The target is an alkaline-shock protein from an unclassified Chloroflexota bacterium, or possibly one domain of it, and the binder is a nanobody.

Target sequence: MNENLGTVTIAPNVLITIARLTALAQPGVTRTATSIPGGANRLWSRSTTTTTQDGVQVTIEDGSVAVDLYVIVAQDVNMLQLGQQIQTGVTRAIQDLVGMPVKEVNVFIRDVESSTEETKPNEGSRG

Starting nanobody: EVQLVESGGGVVQPGGSLRLSCVASRIDIGSMLLAWYRQTPGNQRDWLATILPDGETAYADSVKGRFTVSRDNAKNTVYLQMNSLRPEDTALYYCRDFVNDYWGQGTLVTVSS

Computed backbone of the complex, before any changes:
């Protein structure tokens, strides 16, 4: 089909920025993590290129994009639903804004933005 | 209300140049994911170029080297400079705010002798 190795010249930082901004636009995402814990540079000989920045790890394999996103979310969000919204949004953003196929988008909720726990009912106080 | 208004389309001879403008209202284009698309008669919309808030750009192979996307934050405007135009560039050109899912109404470019 394609005899010229459909050279993809999209810089990985472009993909990182798209993924990060799309995730941050989802209601309930507070921020991305500033660093990715150990294993962020797990490389395998699948002729892949992996770039990590701003809580996003992008891997390009045979012209397809895989994204690992590390986010911090607000309390009282539906984490499964939010994760799915991020997956769908990031997939569509990459396809629509740079025209690359997306193999997978993995969302890791690293933390919940902490707040004061709701006050317990006044009970058991004697005195 | 957020709106995008394209302008700058027209009739131009092959080999000519045009600069399209996409003016945003009520939203700062400096923080947005903005992209240009075109639609030829009877075909689907094709992605052309994207500009990111940090100024990085991406181009479809079909227009790389001929089209340049840029942004003027003071005018809240994104531009598409189109050089070396060909008859196959004849299309309705759209800008899109991806995050808010707004499209402009489009501006028609006709490349004909």
């Amino acid at each position: 089909m394609n005899e010229n190795l459909g050279t993809v010249t999209i810089a990985p930082n472009v993909l990182i920025t798209i993924a990060r901004l799309t995730a941050l636009a989802q209601p309930g995402v507070t921020r991305t993590a500033t660093s990715i814990p150990g294993g962020a540079n797990r490389l395998w000989s699948r002729s892949t290129t992996t770039t990590t920045q701003d809580g996003v790890q992008v891997t390009i394999e045979d012209g397809s994009v895989a994204v690992d996103l590390y986010v911090i979310v607000a309390q009282d969000v539906n984490m499964l639903q939010l994760g799915q919204q991020i997956q769908t949004g990031v997939t569509r953003a990459i396809q629509d804004l740079v025209g690359m196929p997306v193999k997978e988008v993995n969302v890791f909720i690293r933390d919940v933005e902490s707040s004061t726990e709701e006050t317990k009912p006044n009970e058991g106080s004697r005195g | 209300e957020v709106q995008l208004v394209e302008s700058g389309g027209g009739v131009v001879q092959p080999g000519g140049s045009l600069r399209l403008s996409c003016v945003a209202s009520r939203i700062d284009i400096g923080s947005m994911l903005l992209a240009w698309y075109r639609q030829t008669p009877g075909n689907q919309r094709d992605w052309l170029a994207t500009i990111l808030p940090d100024g990085e750009t991406a181009y479809a192979d079909s227009v790389k080297g001929r089209f340049t996307v840029s942004r003027d934050n003071a005018k809240n405007t994104v531009y598409l400079q189109m050089n070396s135009l060909r008859p196959e560039d004849t299309a309705l050109y759209y800008c899109r705010d991806f995050v808010n899912d707004y499209w402009g109404q489009g501006t028609l470019v006709t490349v004909s002798s």

The site spans two helical stretches of the target, V14 to A25 and G89 to V98, with neighbouring loop residues. Numbering is sequential along each chain rather than by an antibody scheme, and mutations always belong to the binder. Every structure and binding outcome here comes from computation, not experiment. Each variant is built on the best design so far, called the incumbent.

The first variant combines L33->F in CDR1, where leucine packs against target L21 and L97, with T57->V in CDR2, where threonine grazes target V14. Taken together, they appear in the model to disfavor binding. F33 keeps both partners and V57 has no stable contact, so the contacts leave the loss unexplained.

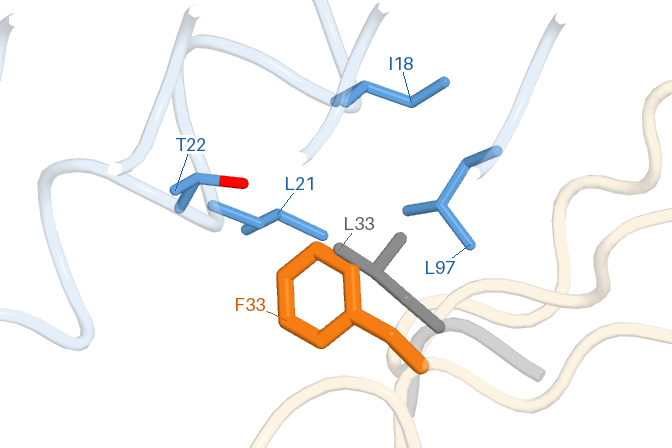
L33->F beside target I18, L21, T22 and L97, with the old side chain gray, the new one orange and the target's residues blue. In every panel, a dashed line is a polar contact in that particular model; only those that persist from model to model count as bonds in the text.

L33->S is paired with A58->V, at a CDR2 alanine lightly touching target I10, V14 and V98. Benchmarked against the incumbent, this variant ranks far lower for predicted binding. No reliable complex emerges. Serine may leave hydrophobic surface uncovered, or valine may crowd its neighbours.

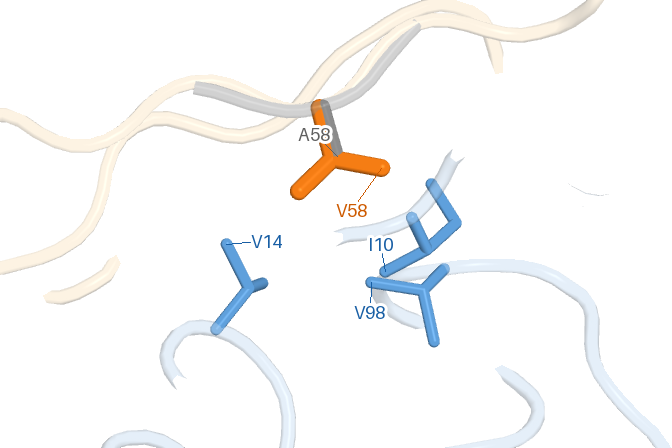
A58->V overlaid on the incumbent's pose, near target I10, V14 and V98.

F98->W enlarges a CDR3 ring resting on target R92, A93, D96 and L97. With this mutation, binding is expected to stay about level. Tryptophan keeps those partners, and binder framework residue W47 adds packing on target D96 and G99. Either ring seems adequate, and phenylalanine stays.

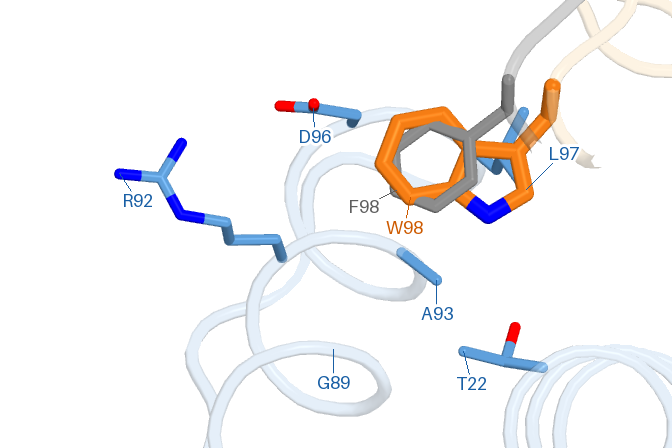
F98->W among target R92, A93, D96 and L97.

L52->V shortens a CDR2 residue lying on target V14, T17 and I18, while V99->A trims a CDR3 residue that brushes target A25. As far as predicted binding goes, the pair is beneficial, and both are carried forward. V52 retains T17 and I18, A99 has no lasting contact, and binder W47 and K64 gain target G99 and T9, respectively. Smaller side chains may let the binder settle better, though neither mutation can be credited individually.

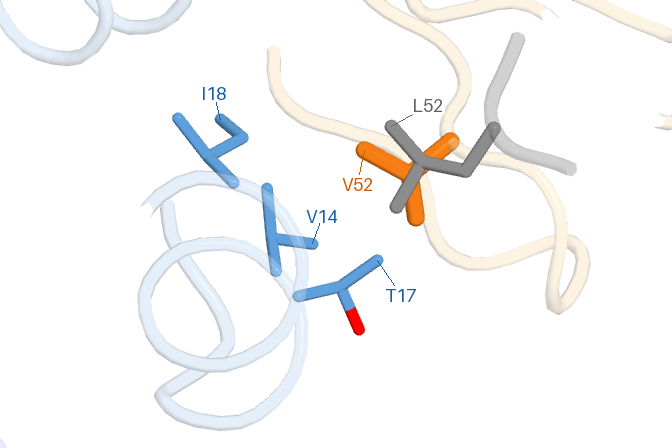
L52->V against target V14, T17 and I18.

D54->E lengthens a CDR2 acid that hydrogen-bonds to target T17. Should it be adopted, the target is predicted to be held about equally tightly. Glutamate packs on T17 and reaches target R20 for a salt bridge, but the hydrogen bond goes, as does binder V52's contact with target I18. These changes plausibly cancel, and aspartate stays.

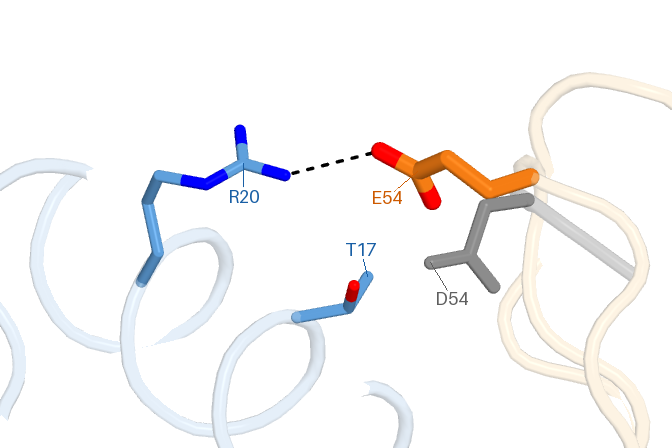
D54->E near target T17 and R20.

L33->M replaces the leucine on target L21 and L97, and R96->A removes a CDR3 salt bridge to target D96. Jointly, they appear in the model to disfavor binding strongly. The binder finds no dependable placement, which could reflect the missing charge pair, the more flexible methionine, or both.

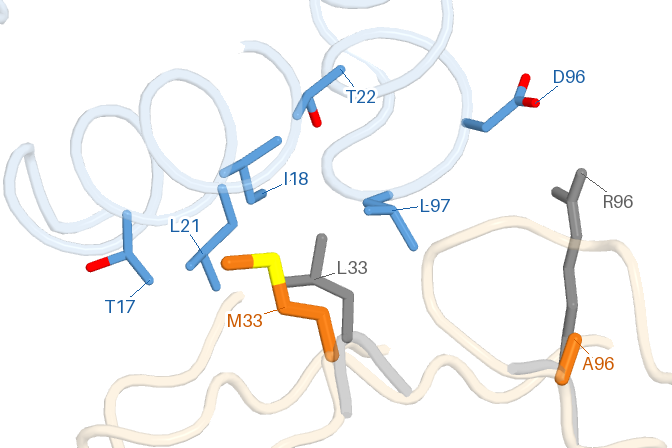
L33->M and R96->A overlaid on the incumbent's pose, near target L21, D96 and L97.

T50->Y and E56->Y both lie in CDR2. The threonine packs on target L97 and hydrogen-bonds to its backbone, while the glutamate lies against target N13 and V14. Against the incumbent, the variant ranks far lower for computed binding. Its docking is uncertain, perhaps because a large ring cannot fit where threonine approaches the backbone so closely.

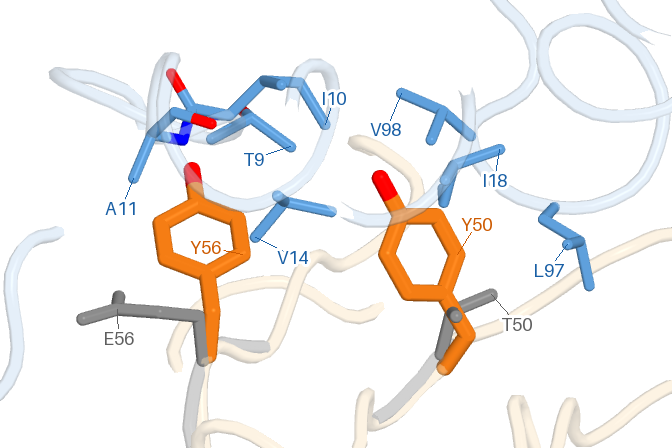
T50->Y and E56->Y overlaid on the incumbent's pose, near target V14, L97 and V98.

L33->Y, at the contact with target L21 and L97, comes with A35->T, at a CDR1 alanine just reaching L97. Binding is expected to fall sharply. No trustworthy arrangement is found; both mutations add bulk and a hydroxyl beside a target leucine, which may suit it poorly.

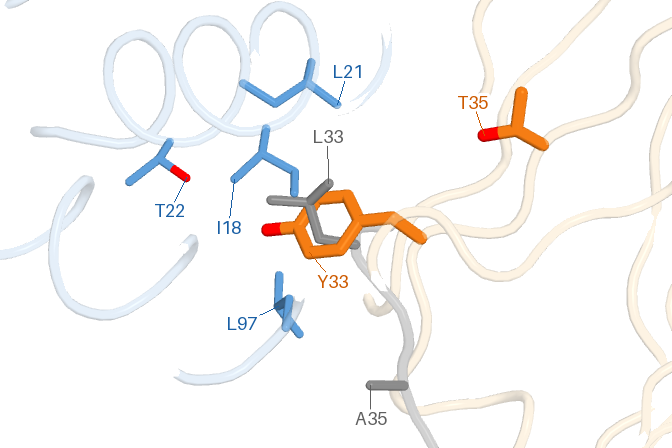
L33->Y and A35->T near target I18, L21, T22 and L97.

L33->V alone shortens the side chain touching target L21 and L97. For predicted binding, it is highly detrimental. The model cannot place the binder with confidence. Hydrophobicity is apparently not enough here, and leucine's reach and shape probably matter too.

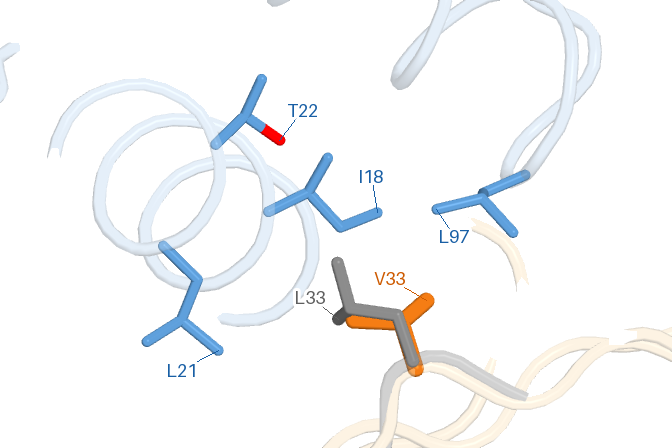
L33->V overlaid on the incumbent's pose, near target I18, L21, T22 and L97.

A58->M extends an alanine now packed against target I10, and R96->I replaces the salt-bridge partner of target D96. With both, the target is predicted to be held much more weakly. M58 touches target I10, V14 and V98, but I96 makes no consistent contact and the binder shifts. Binder A99 gains target L21, while W47 loses target V98 and G99 and T50 loses its packing on target L97. Methionine may push the binder aside, or the missing salt bridge may let it slide.

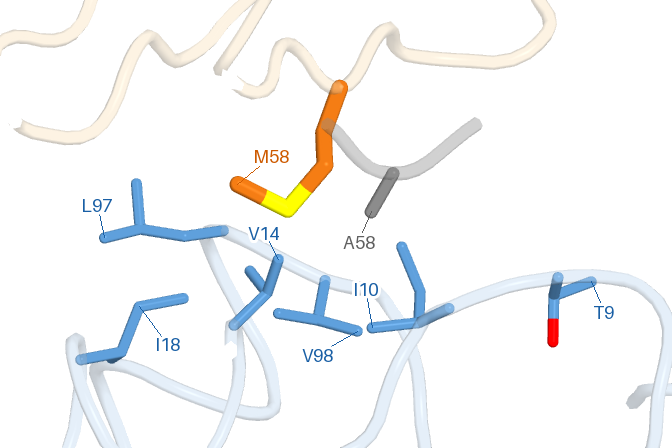
A58->M near target I10, V14 and V98.

L33->Y returns at target L21 and L97, now with F98->Y, whose phenylalanine covers target A93, D96 and L97. Together they appear in the model to disfavor binding heavily. No convincing complex forms. Y33 is the likelier cause given its earlier showing, but Y98 is not tested separately.

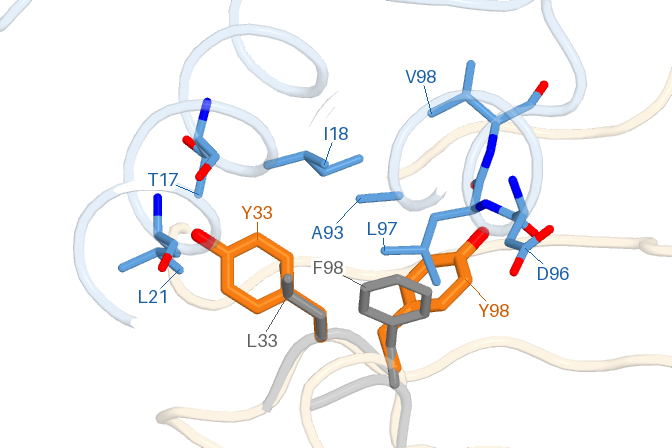
L33->Y and F98->Y overlaid on the incumbent's pose, near target L21, A93, D96 and L97.

L33->F revisits the same leucine alongside D54->R, which reverses the charge of the residue bonded to target T17. Compared with the incumbent, the variant ranks far lower for predicted binding. It docks differently, with F33 on target T22 and L97 and R54 on target L24. Ring bulk, or repulsion between R54 and target R20, may displace it.

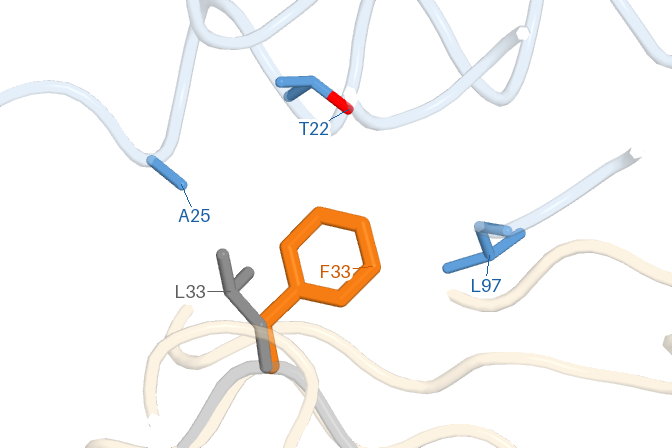
L33->F near target T22, A25 and L97, with the earlier binder overlaid on the variant's pose.

E56->G deletes the side chain lying on target N13 and V14, and T57->L replaces a threonine that skims V14. Binding is expected to increase, and the pair enters the incumbent. Both new residues only graze V14, and binder K64 loses its packing on target T9, so the contacts do not account for the gain. Glycine might let CDR2 bend more comfortably.

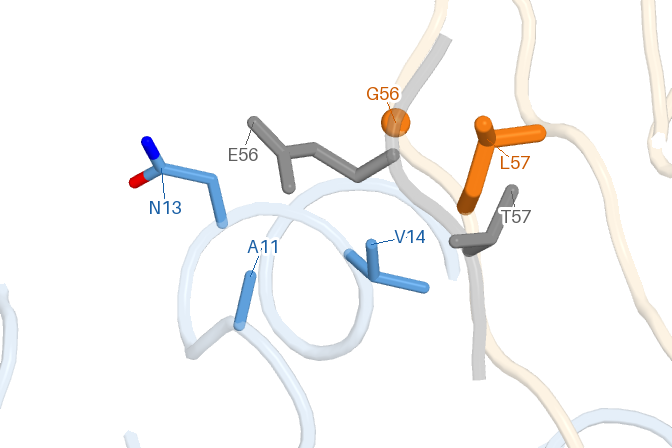
E56->G and T57->L near target A11, N13 and V14.

T50->V swaps a hydroxyl for a methyl group at the residue that packs on target L97 and bonds to its backbone. In terms of predicted binding, this is severely detrimental. V50 merely brushes target V14 and L97, and binder W47, V52 and D54 lose contacts with target G99, I18 and T17, respectively. Since valine and threonine are nearly the same size, the hydrogen bond probably positions this whole face.

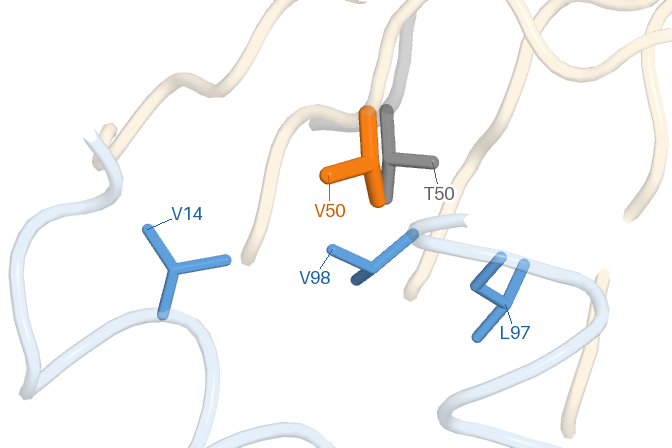
T50->V beside target V14, L97 and V98.

V52->Y and A58->L enlarge residues that rest, respectively, on target T17 and I18 and on target I10. Should they be adopted, the predicted grip is much weaker. No credible docking results, suggesting too little room at one or both positions.

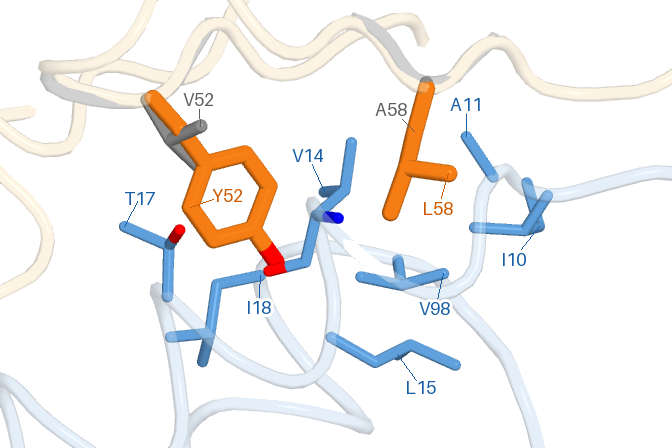
V52->Y and A58->L overlaid on the incumbent's pose, near target I10, V14, T17 and I18.

A99->L extends a CDR3 residue that has no persistent target contact. Taken on its own, it appears in the model to favor binding, and it is kept. Leucine reaches target T22, probably burying additional surface at the edge of the site.

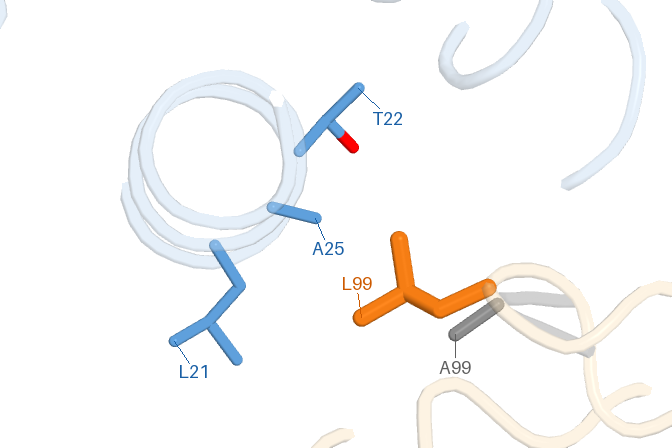
A99->L near target L21, T22 and A25.

L33->D puts an acid where leucine now meets target I18, L21 and L97, and L99->Y puts a ring at the contact with target T22. Benchmarked against the incumbent, the variant ranks far lower for predicted binding. Its placement is unreliable. Burying a charge among hydrophobic residues is a likely cause, leaving tyrosine's effect unknown.

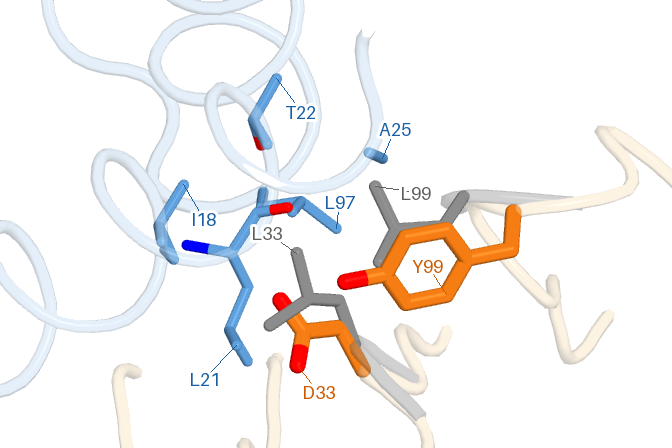
L33->D and L99->Y overlaid on the incumbent's pose, near target I18, L21, T22 and L97.

L33->R alone brings a long, basic side chain to target I18, L21 and L97. Binding is expected to decrease greatly. Again no well-defined complex appears, presumably because arginine's size and charge both suit this nonpolar patch poorly.

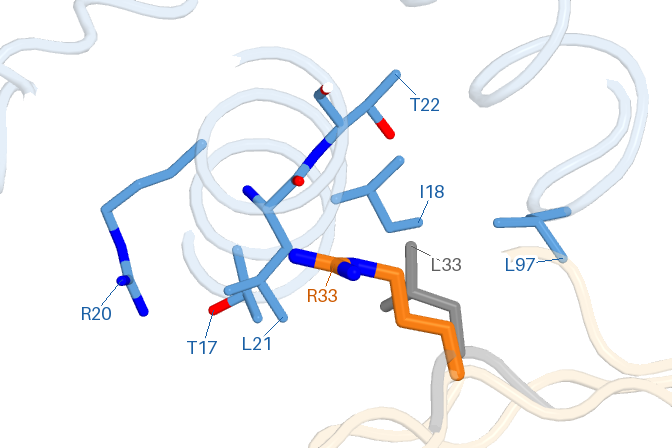
L33->R overlaid on the incumbent's pose, near target I18, R20, L21 and L97.

The best design overall carries L52->V, E56->G, T57->L and V99->L, the last by way of alanine. It ranks far above the start for predicted binding, with a confidently modelled interface.

Final nanobody: EVQLVESGGGVVQPGGSLRLSCVASRIDIGSMLLAWYRQTPGNQRDWLATIVPDGGLAYADSVKGRFTVSRDNAKNTVYLQMNSLRPEDTALYYCRDFLNDYWGQGTLVTVSS

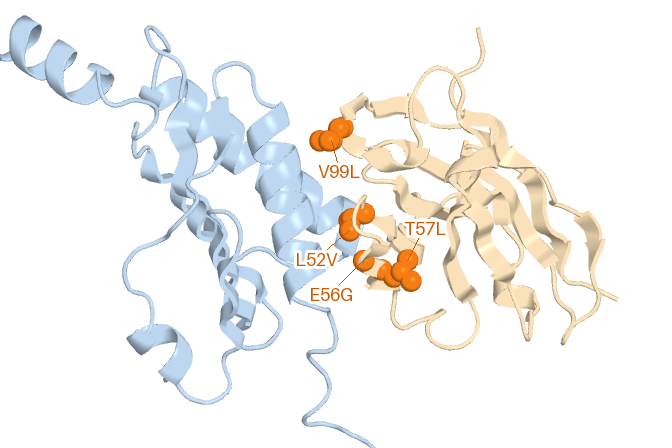
The final complex, with the target pale blue, the binder pale orange and side chains differing from the start shown as orange spheres.

The predictions favor a binder that closely surrounds target L97. Binder position 33 should be leucine, covering target I18, L21 and L97; valine and arginine each score far worse alone, and no variant with another replacement keeps pace. Position 50 needs threonine's hydroxyl for the backbone of L97. Binder Y37 and W47, never varied, also bond to the target backbone, at D96 and L97. Position 98 accepts phenylalanine or tryptophan, and binder R96 is best left paired with target D96, although its removal is never tested alone.

Around this core, the predictions favor compact valine at 52 against target T17 and I18, an acid at 54, glycine and leucine together at 56 and 57, and leucine at 99 reaching target T22. They argue against changing the shape or charge at 33 and against losing the hydrogen bond at 50. Less certainly, since the evidence comes from paired mutations, they also discourage added bulk at 35, 52 and 58.